# Side-chain swaps in a nanobody against a bacterial Gcp-like domain-containing protein

Target, a bacterial Gcp-like domain-containing protein: MILLLMVNNEITYVGIAEGGIIRRAIEEKREVRRPELLKIIDSLTLPDKISGIIVFRGPGPFTGIRVAVSIANALSYALKIPIVGIKDEKNPEKLLEIGEEKLKKSPMDQILPFYDKEPHITFPKEKSINNKQ

Starting nanobody (VHH), numbered sequentially along the chain: DVQLVESGGGVVQPGGSLRLSCVASGYSLSKSSTGWYRQAPGKEREKVAHIFKYFPPYYADSAKGRFTISRDESKNTVYLQMNSLRPEDTAAYYCRAEPFRRFEDYWGQGTLVTVSS

The two are predicted to dock like this:
């Protein structure tokens, strides 16, 4: 089964696809943090049933994109499964179409987020000291 | 039990219009994404349109600008308005519901659309 992730600050979409069809999904209109996203994924499938990951990488709000991409990369690494990132497409059915083709051709890349934010030169940031969940 | 019943198919001339309906019973369509699929004889089933809870509708390239998917939650019904019909739109049309947090697909039995001169 293929895991689809599209997370931003307004809408969270998590889907499971098989045979080119989205079999089940959760759509929520709210911000979703990392622990909540993991619970949503677990509610849709067992981790060992996932054979590939399609993640929306942006453009979009920084926080949501980072959460989704971070979890997608972690799952790809831990499960040793292919991953692809798609930019500019915010429709889940289109995301599946594009992502399935890419999974066949160019899997296994680490996915980098594509943010809305204009280029911004920042000097070294103050340390955000050691927040743990 | 969940049931989906399609209706509104028929025979029309090229350039004509039809409105398909998918009525659900035993389940609320407000809790699901709903899609229309079609299958012509001897061909694979293809996605036509899909209505989401929080995303814009999806349309296949062959349907864009001619078909409109919509939902009436008070009637537990999803519609497909098909305008400017072409012979290549001839197919059996199926409704599919994708319940949130459930593991079963729900499909209708289909309604036949024939576009011929």
């Amino acid at each position: 089964m293929i895991l689809l992730l599209m997370v931003n600050n307004e809408i969270t979409y998590v889907g499971i696809a098989e045979g080119g069809i989205i079999r089940r999904a959760i759509e929520e209109k709210r911000e979703v943090r990392r622990p909540e996203l993991l619970k949503i994924i677990d509610s849709l499938t067992l981790p060992d049933k996932i054979s590939g990951i399609i993640v929306f990488r942006g453009p979009g709000p920084f926080t949501g994109i980072r959460v989704a991409v971070s979890i997608a990369n972690a799952l790809s690494y831990a499960l040793k499964i292919p991953i692809v990132g798609i930019k500019d497409e915010k429709n889940p059915e289109k995301l599946l179409e594009i992502g399935e083709e890419k999974l066949k051709k160019s899997p296994m890349d680490q996915i980098l987020p594509f943010y809305d934010k204009e280029p911004h030169i920042t000097f070294p940031k103050e340390k955000s000291i050691n927040n743990k969940q | 039990d969940v049931q989906l019943v399609e209706s509104g198919g028929g025979v029309v001339q090229p350039g004509g219009s039809l409105r398909l309906s998918c009525v659900a019973s035993g389940y609320s369509l407000s809790k699901s994404s709903t899609g229309w699929y079609r299958q012509a004889p001897g061909k694979e089933r293809e996605k036509v349109a899909h209505i989401f809870k929080y995303f814009p509708p999806y349309y296949a390239d062959s349907a864009k600008g001619r078909f409109t998917i919509s939902r009436d939650e008070s009637k537990n019904t999803v519609y497909l308005q098909m305008n400017s019909l072409r012979p290549e739109d001839t197919a059996a049309y199926y409704c599919r519901a994708e319940p949130f947090r459930r593991f079963e697909d729900y499909w209708g039995q289909g309604t036949l659309v024939t576009v011929s001169s």

Nothing here was measured: all structures and all effects on binding are computed predictions.

## The CDR2 loop and its surroundings

Step 1 made the swap P56→D in the binder's CDR2, where the proline had formed a hydrogen bond through its backbone to the target's N91. Predicted binding was stronger, and this variant became the running best. D56 kept the backbone bond and added no contact of its own. Elsewhere, the binder's H50 gained a hydrogen bond to the target's E93, and its R96 came to rest against R23, while its F103 lost contact with R24. Replacing the rigid proline may have let the loop settle differently, although the contacts at position 56 did not explain the gain.

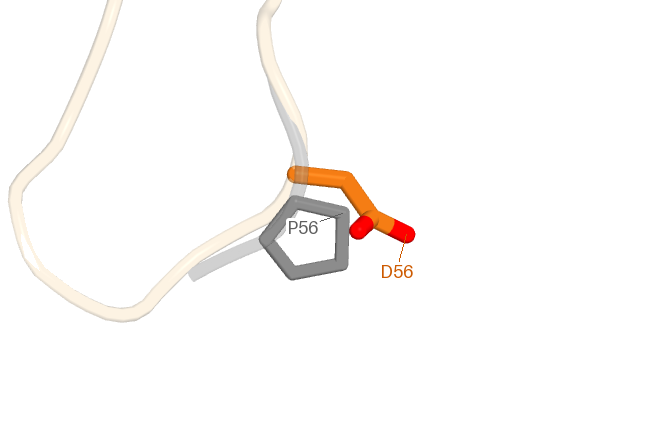
The P56→D swap, with the old side chain in gray and the new one in orange; target residues are blue in the close-ups, but none is near enough to appear here. In every panel, a dashed line is a polar contact in that particular model; the text goes by what most predictions agree on, which may be fewer bonds.

Step 2 combined F52→N and Y54→R, both in CDR2. The binder's F52 had lain against the target's E27, P92 and E93. Its Y54 had covered I11, E27, E28 and K29 and made a backbone hydrogen bond to E27. The predicted effect was strongly negative, and the variant could not be placed reliably on the target. Exchanging two aromatic rings for polar side chains probably removed much of the loop's packing surface, though the two effects could not be separated.

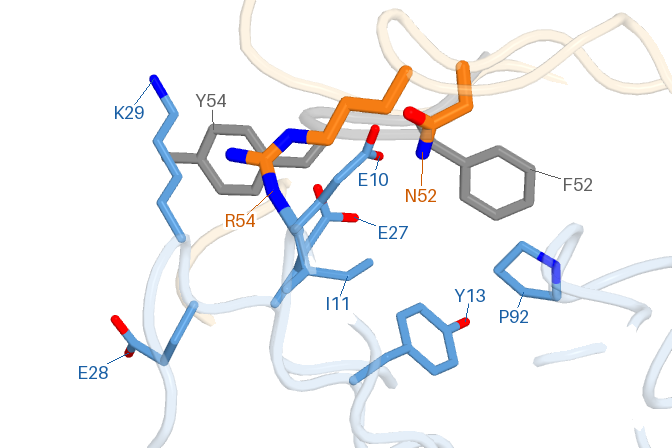
F52→N and Y54→R, shown with target residues including I11, Y13, E27, K29 and P92.

Step 3 paired Y58→K in CDR2 with R102→Y in CDR3. The tyrosine had rested on the target's helical residues E93, K94 and E97, with a hydrogen bond to E97. The arginine had touched the target's L44 and bonded to the backbone of D42. The result was a far poorer predicted binder, with no dependable binding geometry. A lysine might seem suited to two glutamates, but it lacks the flat face that tyrosine laid across the helix. Losing that face, the arginine's hydrogen bond, or both could have been responsible.

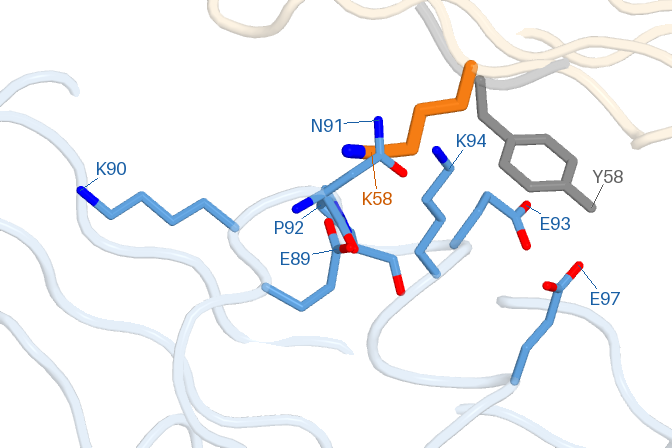
Y58→K, with the variant overlaid on the earlier design's pose, near target residues N91, E93, K94 and E97.

In step 4, the CDR2 swaps were H50→V and Y54→K. The histidine had both touched and hydrogen-bonded to the target's E93, and the tyrosine had covered I11 and the stretch from E27 to K29. Predicted binding was much weaker, and no trustworthy complex emerged. Valine cannot form the histidine's side-chain hydrogen bond, and lysine offers less packing surface than tyrosine. Either change may have contributed.

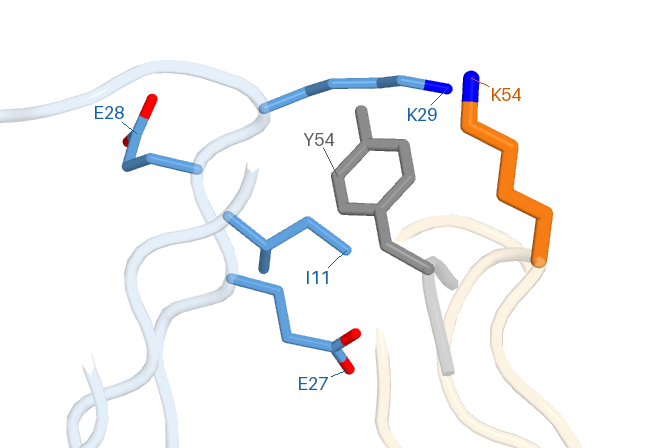
Y54→K, superposed on the earlier design's pose, with target residues I11, E27, E28 and K29.

Step 5 tested Y58→S alone, at the binder position that had spanned the target's E93, K94 and E97. This swap was predicted to be very harmful, leaving the nanobody's placement uncertain. Serine retains a hydroxyl group, but is probably too short to reach E97 or to cover the helix. The single swap showed that replacing this tyrosine could by itself undo the modelled interface.

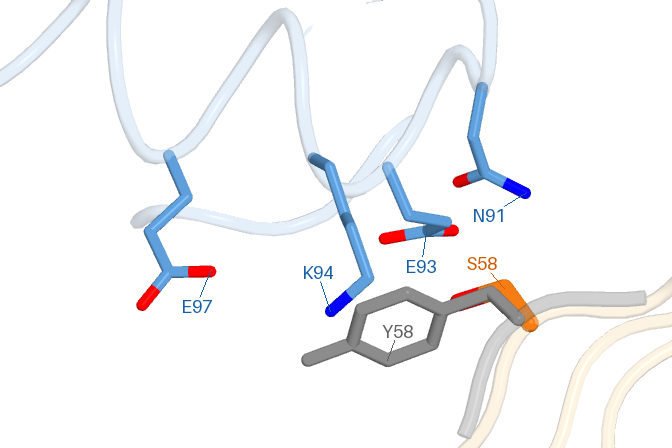
Y58→S beside the target's N91, E93, K94 and E97.

Step 6 introduced Y54→D on its own, replacing the ring that had lain over the target's I11, E27, E28 and K29. Here the predicted effect was large and negative, and no reliable pose was found. Position 54 had now fared badly with either charge, although the positive residues had come with other swaps. The common explanation may be that this site needs a bulky, uncharged side chain to cover I11 and the aliphatic parts of its charged neighbors.

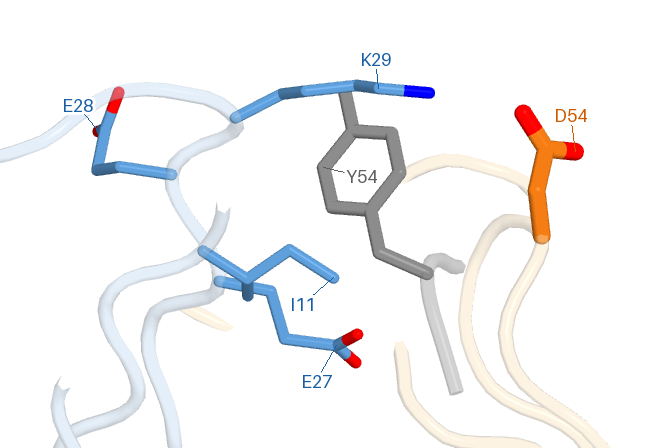
Y54→D, laid onto the earlier design's pose, among target residues I11, E27, E28 and K29.

Step 7 changed two adjacent CDR2 residues, Y54→L and F55→W. Next to the tyrosine's patch around I11 and K29, the phenylalanine had nestled against the target's M6, I11, Y13, E27 and P92. The variant was a poorer predicted binder than the running best. L54 nevertheless kept all the tyrosine's partners and its backbone bond, and W55 added the target's N8 to those of the phenylalanine. The binder's F52 picked up Y13, and its E98 no longer sat close to the like-charged E27, but its framework residue K47 lost a salt bridge to E97. The contacts gave no clear cause; a changed ring size or a looser leucine may have shifted the fit.

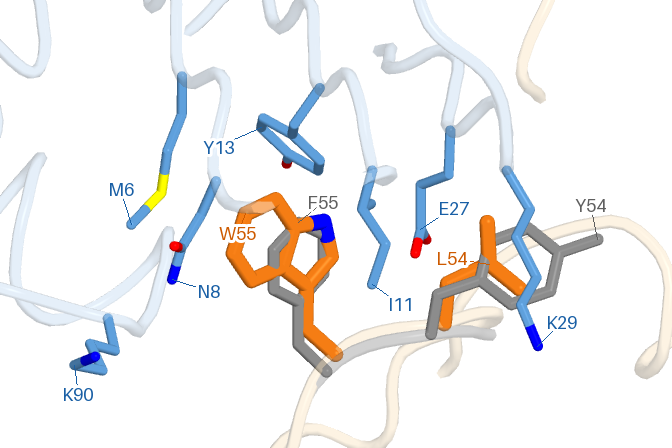
Y54→L and F55→W, with target residues including M6, N8, I11, Y13, E27 and K29.

## CDR2 and CDR3 along the target's strand and helices

Step 8 brought together K53→R in CDR2 and F103→G in CDR3. The lysine had leaned on the target's E27 and bonded to it through the binder's backbone, whereas the phenylalanine had only grazed R24. Together the swaps were predicted to be helpful, and both joined D56 in the running best. R53 kept the lysine's contacts and added a hydrogen bond to the backbone of E27, while G103 remained marginal to the interface. The binder's S33 also bonded to E27, and its R102 formed a main-chain hydrogen bond with S43, although its R96 no longer rested on R23. Arginine's extra hydrogen-bond donors and a more flexible CDR3 were both plausible causes, and neither swap was tested alone.

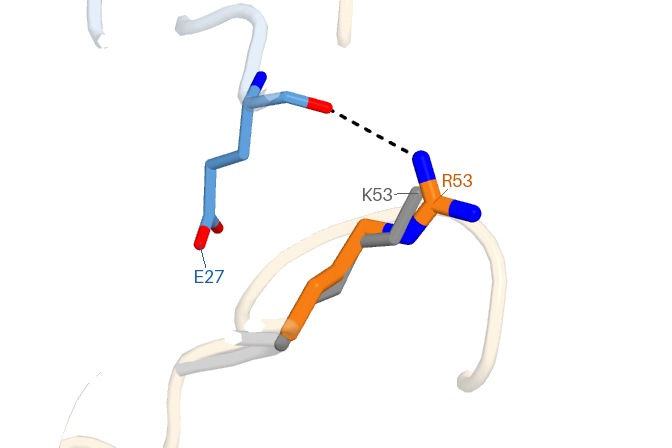
K53→R next to the target's E27.

Step 9 returned to the binder's tyrosine on the E93, K94 and E97 face of the target helix, with Y58→D. Predicted binding became far weaker, and the complex could not be modelled with confidence. Basic, small polar and acidic replacements had now all been accompanied by the same result. This suggested that the site depended on the tyrosine's ring and the reach of its hydroxyl, which none of them could reproduce.

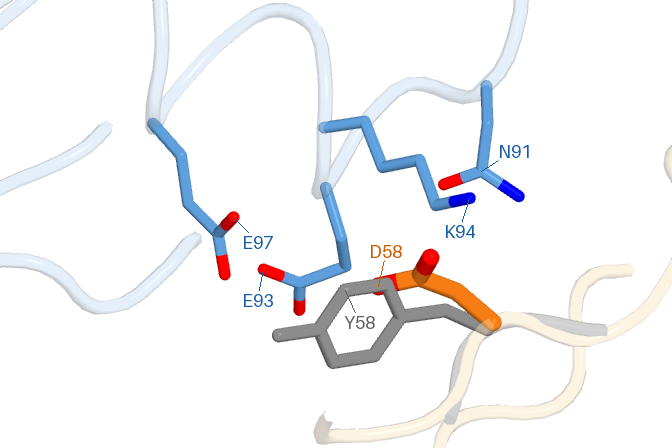
Y58→D, overlaid on the earlier design's pose, facing target residues N91, E93, K94 and E97.

Step 10 placed two isoleucines in CDR3 through F100→I and R102→I. The phenylalanine had only brushed the target's A25, I26 and L44. The arginine had lain along L44, T45 and L46 and shared a main-chain hydrogen bond with S43. The pair was predicted to be harmless but brought no clear benefit, so the running best stood. I100 settled against the target's I26, and the binder's R96 regained contact with R23. I102 kept L44 and T45 but lost L46 and the bond to S43. Small gains and losses may have cancelled out.

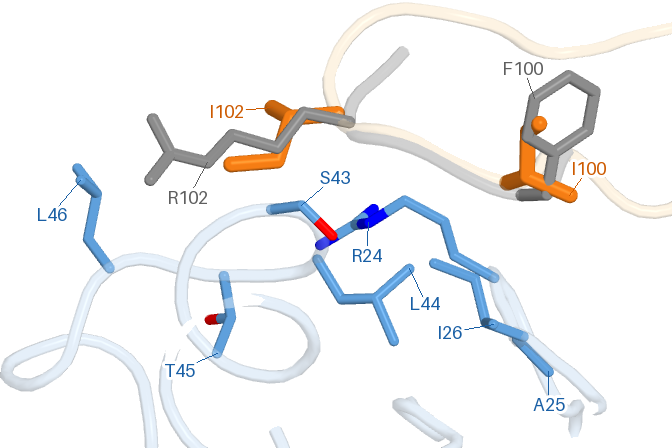
F100→I and R102→I, with the target's R24 to I26 and S43 to L46.

Step 11 reversed a charge in CDR3 with R96→D. The arginine had hydrogen-bonded to the backbone of the target's I22 and R23, while sitting close to the positive side chain of R23. The predicted effect was negative. D96 did form a salt bridge with R23, but the bonds to the target backbone disappeared. So did the bond from the binder's S33 to E27 and the added bond from R53, although the binder's E98 was no longer close to E27. Aspartate cannot donate hydrogen bonds to backbone carbonyls as arginine does, and that anchoring was probably worth more than a matched charge.

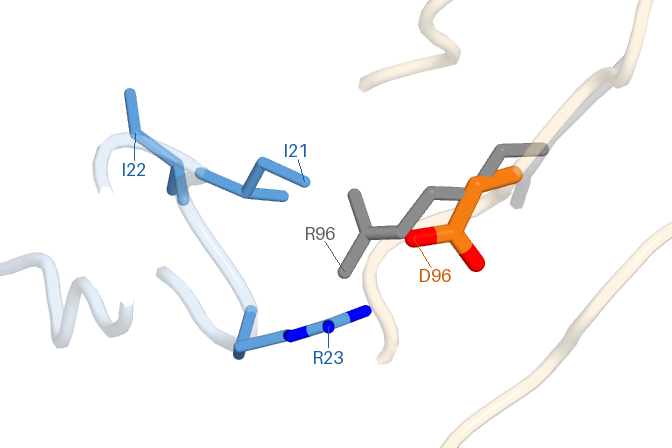
R96→D beside target residues I21, I22 and R23.

## Position 52 and the CDR3 loop

Step 12 added a hydroxyl group with F52→Y, where the binder's ring had sat against the target's E27, P92 and E93. This swap was predicted to be harmful. Y52 still touched E27 and P92, but traded its packing against E93 for a hydrogen bond to that residue's backbone. The binder's H50 lost both its contact and its hydrogen bond with E93, and S33 lost its bond to E27. The site seemed to fit phenylalanine closely, so that even one added group could disturb the surrounding interactions.

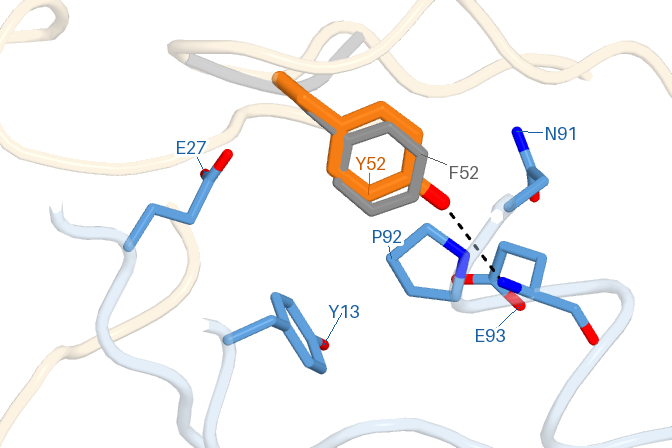
F52→Y among the target's Y13, E27, N91, P92 and E93.

Step 13 made the CDR3 swaps E98→I and F100→Q. The glutamate had touched the target's I22 and R24 while lying near the like-charged E27, and the phenylalanine had made only glancing contact with A25, I26 and L44. This variant was a better predicted binder and became the running best, with both swaps carried forward. I98 lay against R24 and A25, and Q100 against I26. The binder's F52 gained contact with Y13 and its R96 with R23, while S33 lost its bond to E27. Removing a negative charge near E27 and fitting more closely along the strand probably helped, but the credit could not be divided between the swaps.

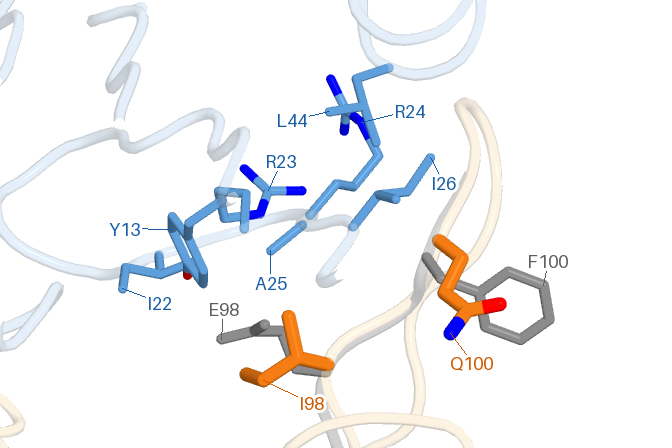
E98→I and F100→Q, with target residues including I22, R24, A25 and I26.

Step 14 combined F52→E and Y59→K in CDR2. The phenylalanine had by then been in contact with the target's Y13, E27, P92 and E93, whereas the tyrosine had no consistent partner on the target. Predicted binding was much weaker, with no credible placement of the nanobody. F52→E was the likelier cause, since it removed a well-fitted ring and put a negative charge beside two glutamates. An indirect effect of K59 could not be excluded.

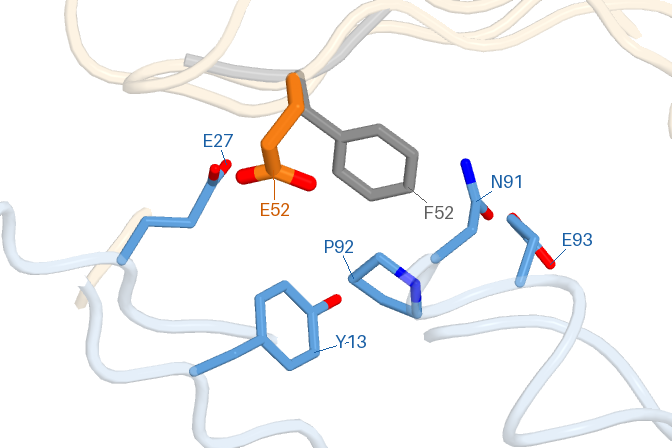
F52→E, superposed on the earlier design's pose, near target residues Y13, E27, P92 and E93.

Step 15 paired F52→L with D105→N in CDR3. The ring had bridged the target's Y13, E27, P92 and E93, and the aspartate had just skimmed R23. The two swaps yielded a poorer predicted binder. L52 reached only P92, and N105 made no lasting contact. The binder's K47, F55 and R96 stopped packing against E93, E27 and R23, respectively, although S33 regained its bond to E27 and I98 reached I22. Leucine was apparently too small to fill the site despite being hydrophobic, though N105 may also have played a part.

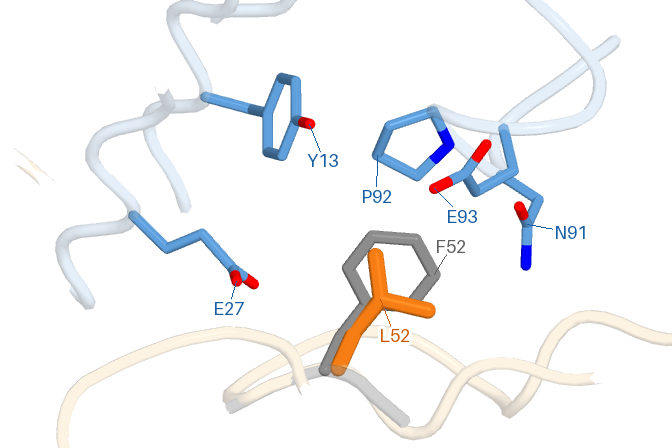
F52→L with the target's Y13, E27, N91, P92 and E93.

Step 16 tried F52→Y on the updated running best, together with R101→Q in CDR3. The phenylalanine had the same partners as in the preceding step, and the arginine had only lightly touched the target's R24, S43 and L44. The combination was predicted to be harmful. Y52 hydrogen-bonded to N91 and the backbone of E93, but no longer lay against Y13 or E93. Q101 remained peripheral, and the binder's Q100 lost contact with I26. As in step 12, new hydrogen bonds apparently failed to make up for the phenylalanine's fit, although this time the tyrosine was not the only change.

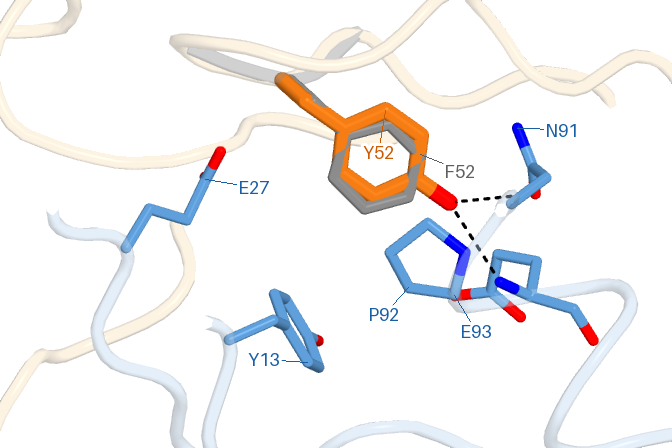
F52→Y shown against target residues Y13, E27, N91, P92 and E93.

## The resulting design

The best design overall came from step 13 and carried K53→R, P56→D, E98→I, F100→Q and F103→G. Its predicted binding was much stronger than that of the starting nanobody, and its interface was modelled with confidence.

Final sequence: DVQLVESGGGVVQPGGSLRLSCVASGYSLSKSSTGWYRQAPGKEREKVAHIFRYFDPYYADSAKGRFTISRDESKNTVYLQMNSLRPEDTAAYYCRAIPQRRGEDYWGQGTLVTVSS

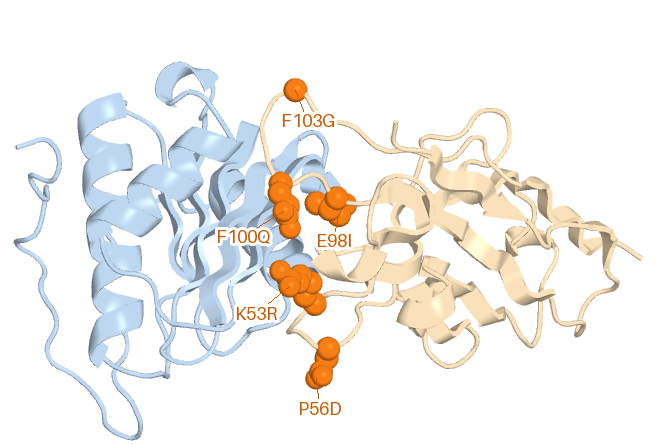
The whole final complex, with the target in pale blue, the binder in pale orange and the side chains that differ from the start as orange spheres.

## What the target wants from a binder

The predictions favored an aromatic CDR2 spanning the target's strands and the helix that begins at P92. Binder position 52 did best as phenylalanine, set among Y13, E27, P92 and E93. Position 54 favored tyrosine over I11 and E27 to K29, and position 58 favored tyrosine across E93, K94 and E97. F55 lay against M6, I11 and Y13, though its role was never tested alone. Around these rings, the binder's K47 formed salt bridges with E93 and E97, and H50 bonded to E93. The favored design also had arginine at 53, against E27, and aspartate in place of proline at 56.

In CDR3, the predictions favored a hydrogen-bond donor, arginine, at 96 for the backbone of the target's I22 and R23. Uncharged I98 and Q100 suited the strand from R24 to I26 as a pair, and the binder's P99 formed a main-chain bond with A25. R102 lay along the target's D42 to L46 but appeared more replaceable, and position 103 tolerated losing its side chain.

The changes to avoid, according to the predictions, were small or charged residues in place of the rings at 52, 54 and 58, an added hydroxyl at 52, and trading R96's backbone bonds for a salt bridge. A new polar contact tended not to pay when it displaced close packing or existing hydrogen bonds.